# Mutations in a nanobody directed at a YgiT-type zinc finger protein

Target, a bacterial YgiT-type zinc finger protein or one domain of it: MEERRETRKRWVQRGQYAVEVQVEVVYPKDCPAEACLEPATVRWLDEVARRAEAGDLEYLRSAGRVFQAVVG

Starting nanobody: QVQLVESGGGLVQTGGSLRLSCAASGRTSSINLMGWFRQAPGKEREFVSSIDLGSGFTFYANSVKGRFTISRDNAKNTVYLQMNSLKAEDTAVYYCAADGPGPGLYDGGNFFAYWGQGTQVTVSS

Co-folded model of the target and the binder:
Amino acid sequence: MEERRETRKRWVQRGQYAVEVQVEVVYPKDCPAEACLEPATVRWLDEVARRAEAGDLEYLRSAGRVFQAVVG
Amino acid sequence: QVQLVESGGGLVQTGGSLRLSCAASGRTSSINLMGWFRQAPGKEREFVSSIDLGSGFTFYANSVKGRFTISRDNAKNTVYLQMNSLKAEDTAVYYCAADGPGPGLYDGGNFFAYWGQGTQVTVSS
Repeated sequence: MEERRETRKRWVQRGQYAVEVQVEVVYPKDCPAEACLEPATVRWLDEVARRAEAGDLEYLRSAGRVFQAVVG
Repeated sequence: QVQLVESGGGLVQTGGSLRLSCAASGRTSSINLMGWFRQAPGKEREFVSSIDLGSGFTFYANSVKGRFTISRDNAKNTVYLQMNSLKAEDTAVYYCAADGPGPGLYDGGNFFAYWGQGTQVTVSS
């Protein structure tokens, strides 16, 4: 059986920023109930997280939809 | 490993208010983020609000700012969504979500990994 792939929305939140991004998830043939992220996607999500902590809005807006925390 | 149960949905008139609750159970000690999403018929699920349980920072979609408030109780396993000034466009199934370990080899960020079954909110004129 071929791998099943889906695009899903994921939420990366660090410090005062949250970014809604789209990622491809893979369901392996051996364990089709378990969704997995490929290593490149994990590295990209890690970069998004680092940029969010650094407050790099230009990068974050290129990665996805950006939300800023309401201080309260 | 984590179960989320929403409650508080229902039918309400435009301008009315509802309060949603989400109780987390299971291995809840690792939860850092909880939030709410909604999905209207024929549309993609969209972010509504979230709270960082450590810092207390809250986040809102622009469409709900000023009308919805997310909060938590002292036990930090339950969050609430107070929805005021409800509009017809707020009609949707509302889902509670919590972060957890990401799928795959390495998780470099927080993901909403656990999802409730959803509670229907219907706003009629």

The site comprised target strand residues within Arg8–Val25 and at Phe67–Gln68, loop residues including Ala35–Leu37 and Ala69–Val70, and the helical Val42, Leu45 and Asp46. Residues are numbered sequentially along each chain, without an antibody numbering scheme. All structures and binding outcomes were computed, and none was measured in an assay.

Each mutant was made from, and compared with, the best design up to that point, termed the reference. The first reference was the starting nanobody, which could not be placed confidently on the target.

## Phe59Arg, Asp107Gln and Gly108Ser

Phe59Arg in CDR2, with Asp107Gln and Gly108Ser in CDR3, was predicted to reduce affinity. The mutant lost an aromatic ring, a negative charge and a flexible glycine, but without a reliable pose no contact could explain the result.

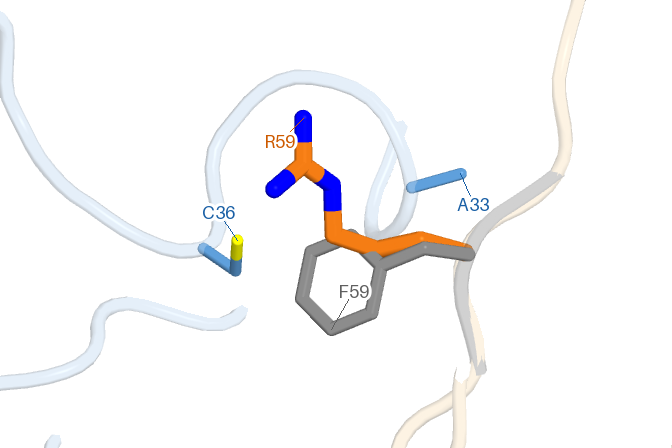
Phe59Arg near target Ala33 and Cys36, with the designs superimposed, the old side chain gray, the new one orange and target residues blue. In every panel, a dashed line is a polar contact in that particular model; the text follows the consensus of the predictions, so the two can differ.

## Tyr106Asp

The CDR3 mutant Tyr106Asp was modelled to bind about as tightly as the reference. Exchanging a large ring for a short acid left the placement uncertain, and the mutation was not retained.

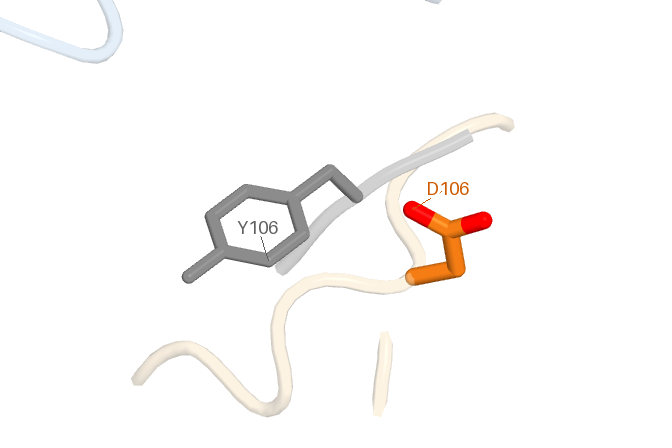
Tyr106Asp in superimposed designs, with no target residue close enough to draw.

## Leu33His, Phe59Gln and Phe111Val

Leu33His in CDR1, Phe59Gln in CDR2 and Phe111Val in CDR3 were together expected to weaken binding. Each reduced hydrophobic surface, although no dependable complex emerged to show which mattered.

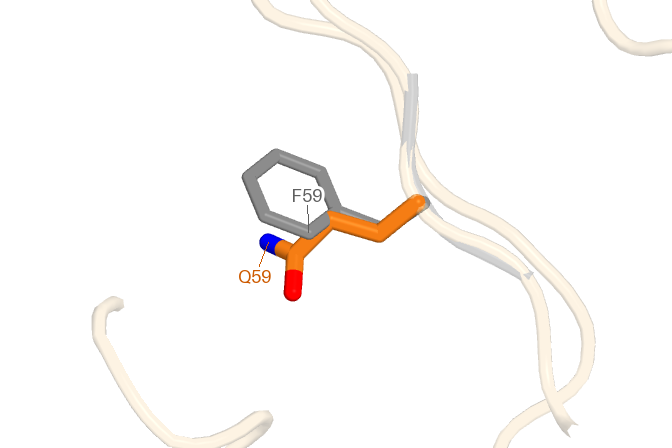
Phe59Gln in superimposed designs, with no target residue within drawing range.

## Thr58Lys

Thr58Lys in CDR2 was computed to be roughly affinity-neutral. The longer, positively charged side chain did not settle the binding mode, and the reference kept its threonine.

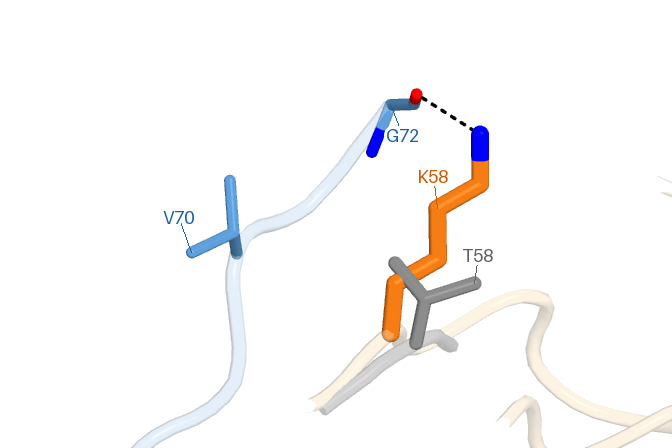
Thr58Lys with target Val70 and Gly72.

## Phe59Asn, Gly109Leu and Phe111Pro

Combining Phe59Asn in CDR2 with Gly109Leu and Phe111Pro in CDR3 gave a looser predicted binder. Aromatic rings were removed and the CDR3 backbone was restricted, but the interface remained too uncertain to interpret.

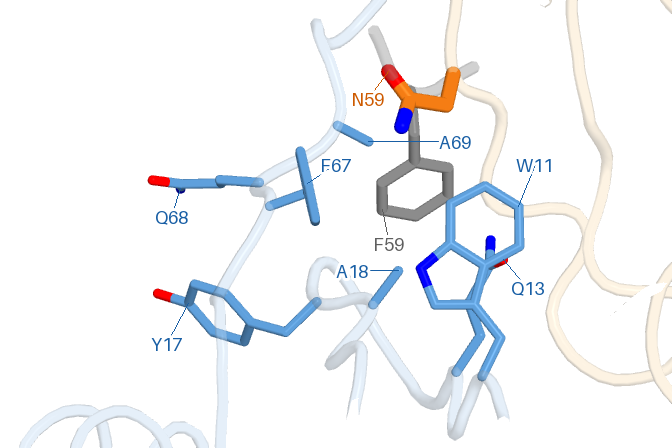
Phe59Asn amid target residues including Gln13, Tyr17 and Phe67.

## Phe59Asp

Phe59Asp alone was expected to weaken binding. Although its contacts were unresolved, this mutant isolated position 59 and suggested that a hydrophobic ring suited this part of CDR2 better than a small acid.

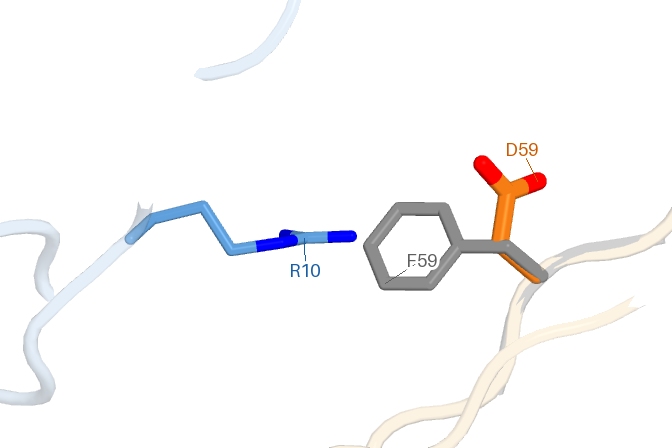
Phe59Asp near target Arg10, with the designs superimposed.

## Asp52Leu

Asp52Leu in CDR2 was predicted to be affinity-reducing. Leucine cannot make the side-chain hydrogen bonds available to aspartate, but no trustworthy pose identified a lost partner.

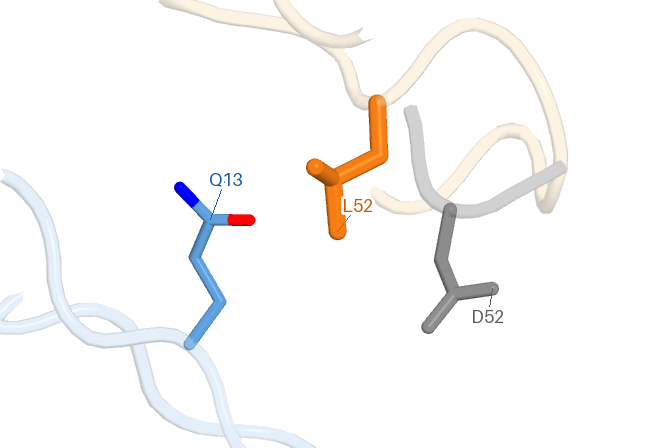
Asp52Leu beside target Gln13.

## Phe59Glu, Tyr106Leu and Asp107Lys

The mutant carrying Phe59Glu in CDR2 and Tyr106Leu and Asp107Lys in CDR3 bound more loosely in the model. Its orientation was undetermined and the mutations could not be separated, though the result agreed with the earlier polar replacements of Phe59.

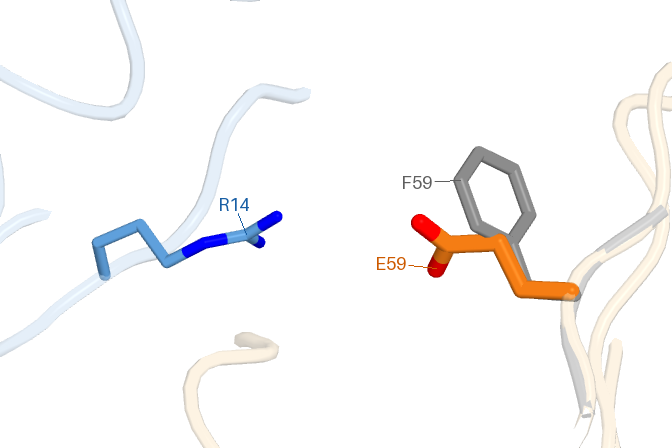
Phe59Glu near target Arg14, with the designs superimposed.

## Pro103Gly

Pro103Gly in CDR3 left predicted binding essentially unchanged. Freeing the backbone from the proline ring produced no convincing complex, and the starting nanobody remained the reference.

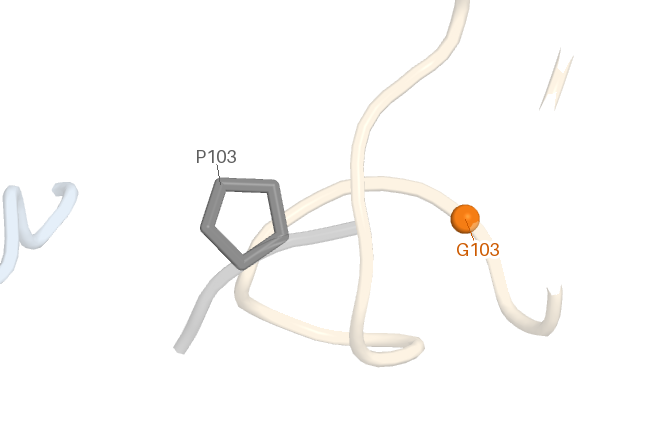
Pro103Gly in superimposed designs, with no target residue near enough to show.

## Leu33Val, Asn110Phe and Phe111Trp

Leu33Val in CDR1, with Asn110Phe and Phe111Trp in CDR3, was computed to enhance affinity greatly. The mutant became the reference, and its contacts could now be read.

The nanobody's Phe110 lay against target Trp11 and formed a main-chain hydrogen bond with it, as in the pairing of strands. The neighbouring Trp111 rested on target Arg8, Lys9, Arg10 and Val23. A broad indole ring is well suited to covering valine and the aliphatic stems of basic side chains. Val33 made no persistent contact, so the aromatic pair was the likelier source of the gain, although no mutation was isolated.

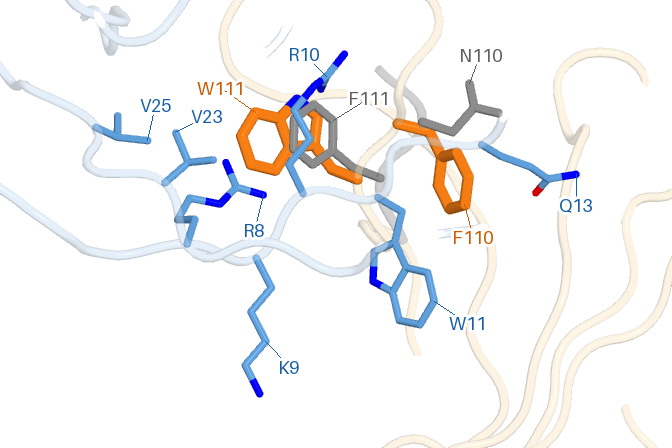
Phe111Trp and Asn110Phe with target Arg8–Trp11, Gln13, Val23 and Val25, in superimposed designs.

## Phe57Gln, Phe59Gln and Trp111Asp

Phe57Gln and Phe59Gln in CDR2, with Trp111Asp in CDR3, gave a far looser predicted binder that could no longer be placed reliably. In the reference, Phe57 had covered target Gly15 and Ala69, while Phe59 had nestled among Gln13, Tyr17, Ala18 and Phe67–Ala69. Trp111 had occupied the patch around target Arg8–Arg10 and Val23.

Polar replacements probably could not bury these surfaces as the rings had. The extensive packing of Phe59 also offered a plausible explanation for the poorer showing of every mutant that replaced it.

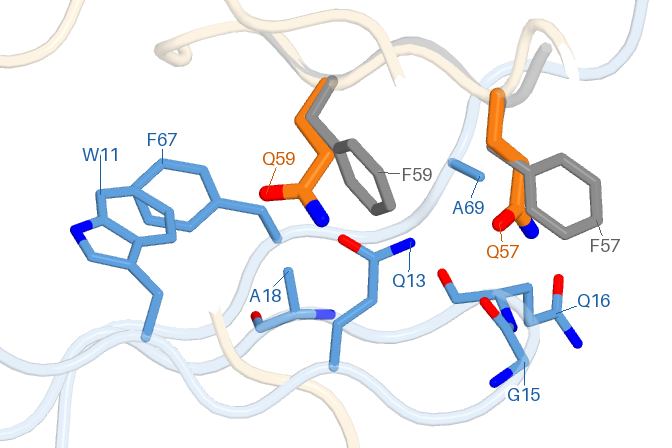
Phe59Gln and Phe57Gln with target residues including Gly15, Ala18, Phe67 and Ala69, in superimposed designs.

## Asp107Gly

Asp107Gly in CDR3 was expected to strengthen binding and was carried forward. The aspartate had formed a salt bridge with target Arg10 and a backbone hydrogen bond to Arg14. Glycine gave up both and bonded to Arg10 through its backbone. The nanobody's Gly108 also gained backbone hydrogen bonds to target Arg10 and Asp46, and Pro103 came to rest on Arg8.

Removing the side chain may have let the loop fit more closely around Arg10, with main-chain bonding more than repaying the lost charge pair.

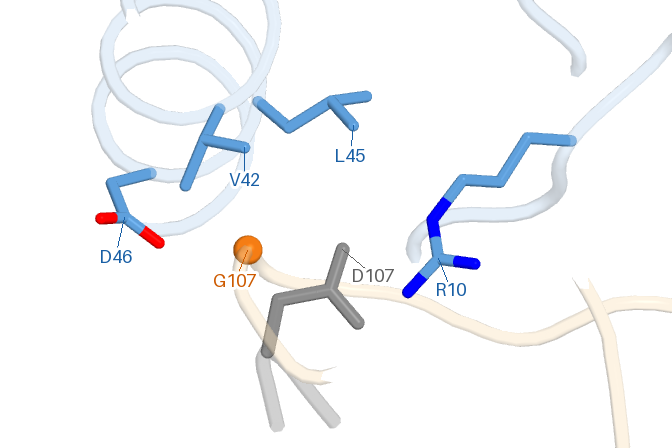
Asp107Gly with target Arg10, Val42, Leu45 and Asp46.

## Phe112Leu

Phe112Leu in CDR3 was predicted to reduce affinity sharply and was rejected. Leucine still contacted target Trp11, as phenylalanine had, but the pose shifted. The nanobody's Asp52 lost its hydrogen bond to target Gln13, and Pro103 left Arg8 and Val25.

New contacts did not compensate: nanobody Val33 and Ser50 engaged target Gln13, and Glu44 formed a salt bridge with Lys9. A flat ring against Trp11 appeared to position the nanobody in a way that branched leucine could not.

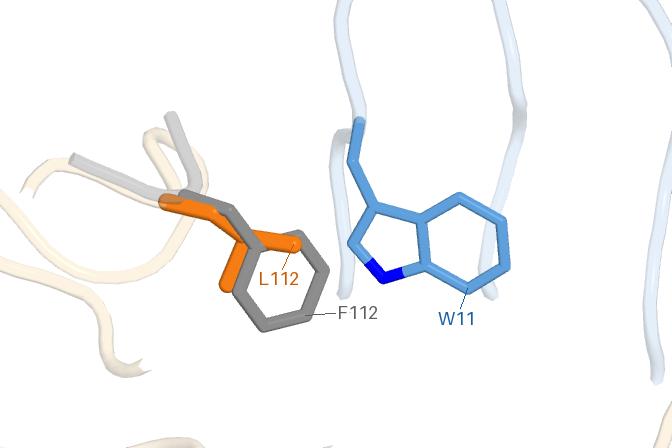
Phe112Leu against target Trp11, with the designs superimposed.

## Val33Thr, Gly104Tyr and Tyr106His

With Val33Thr in CDR1 and Gly104Tyr and Tyr106His in CDR3, modelled binding was much looser than in the reference. Gly104 had only brushed target Ala35–Leu37, whereas tyrosine pressed against Leu37 and Val42. Position 106 exchanged a glancing contact with target Val42 for one with Arg10, and position 33 lost its faint contact with Gln13.

The backbone hydrogen bond from nanobody Gly107 to target Arg10 disappeared. Bulk at position 104 may have displaced the loop, though the other mutations could have contributed.

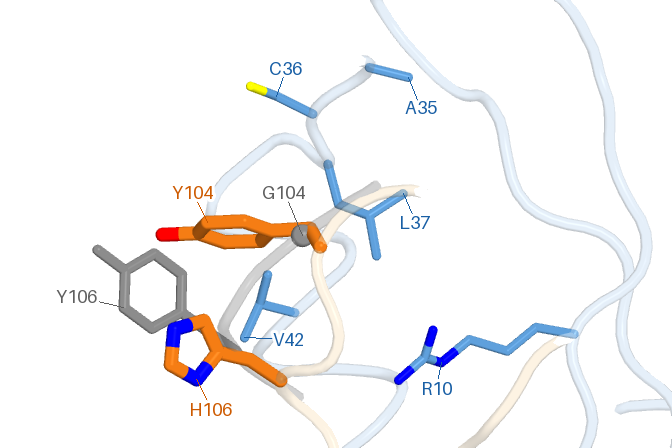
Gly104Tyr and Tyr106His with target Arg10, Ala35–Leu37 and Val42.

## Pro103Leu, Tyr106Arg and Gly107Thr

The CDR3 mutations Pro103Leu, Tyr106Arg and Gly107Thr were together expected to weaken binding greatly. Proline had packed against target Arg8, Val25 and Ala35, while leucine met Leu37 instead. Arg106 grazed target Asp46 in place of Val42, and Thr107 still offered a hydrogen bond to Arg10.

The nanobody's Trp111 gained target Val25, but Gly108 lost its backbone bond to Asp46. Replacing both a proline and a glycine plausibly distorted the loop, although the individual costs were unknown. The reference was unchanged.

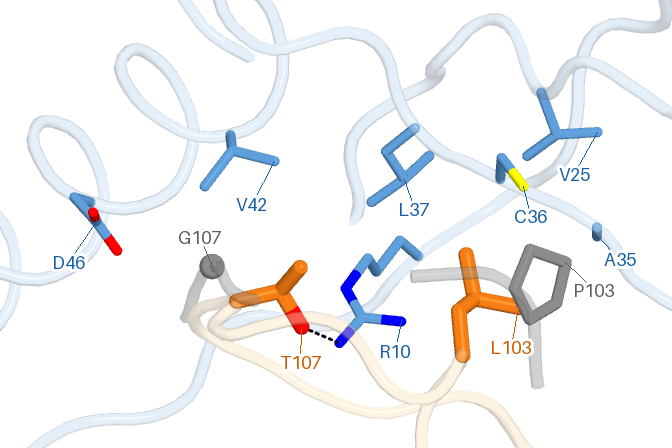
Pro103Leu and Gly107Thr with target residues including Arg10, Val25, Leu37 and Asp46.

## Tyr106Asp

Tyr106Asp, made in the current reference, was computed to enhance affinity and was retained. Aspartate, like tyrosine, only skimmed target Val42, so its own contacts did not explain the gain. Elsewhere in CDR3, Pro103 and Gly104 gained backbone hydrogen bonds to target Arg10, and Pro103 traded packing on Arg8 for Leu37.

The smaller, acidic residue may have helped the loop close around the arginine. Its neutral effect in the starting nanobody suggested that this benefit depended on the intervening mutations.

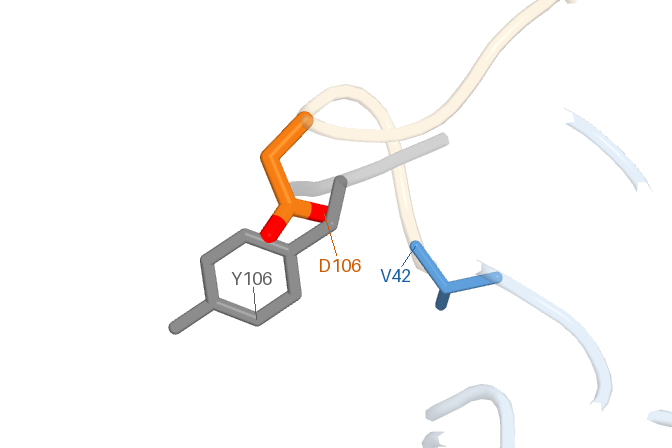
Tyr106Asp beside target Val42.

## The resulting design and the preferences of the target

The best design carried Leu33Val, Tyr106Asp, Asp107Gly, Asn110Phe and Phe111Trp. It had a confidently modelled interface and was predicted to bind far better than the starting nanobody.

Final nanobody: QVQLVESGGGLVQTGGSLRLSCAASGRTSSINVMGWFRQAPGKEREFVSSIDLGSGFTFYANSVKGRFTISRDNAKNTVYLQMNSLKAEDTAVYYCAADGPGPGLDGGGFWFAYWGQGTQVTVSS

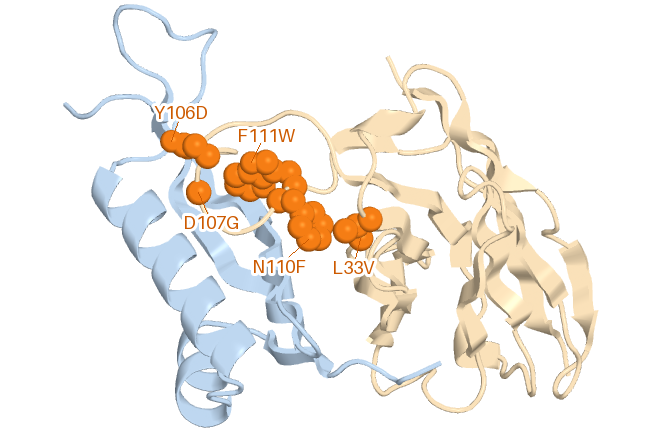
The whole final complex, with the target pale blue, the nanobody pale orange and side chains that differ from the start as orange spheres.

The predictions favored aromatic side chains on both CDR2 and CDR3. Nanobody Phe110 and Phe112, joined by framework Phe37 and Phe47, gathered around target Trp11, while Trp111 covered Arg8–Arg10, Val23, Val25 and Leu37. In CDR2, Phe57 and Phe59 spanned target Gln13, Gly15–Ala18 and Phe67–Ala69. Beside them, nanobody Thr58 bonded to target Val70 through the main chain, and Tyr60 packed against the same valine.

Around target Arg10, the predictions favored a loop of small residues presenting its backbone. Nanobody Pro103, Gly104 and Gly107–Gly109 all hydrogen-bonded to this arginine, and Gly108 also reached Asp46. Glycine at 107 was preferred to a salt-bridging aspartate, and aspartate at 106 to tyrosine once the other mutations were present.

Single mutations argued against aspartate at nanobody position 59 and leucine at 52 or 112. Combined mutants, less conclusively, argued against polar replacements of Phe57 and Trp111 and against added bulk at 103, 104 and 107–109.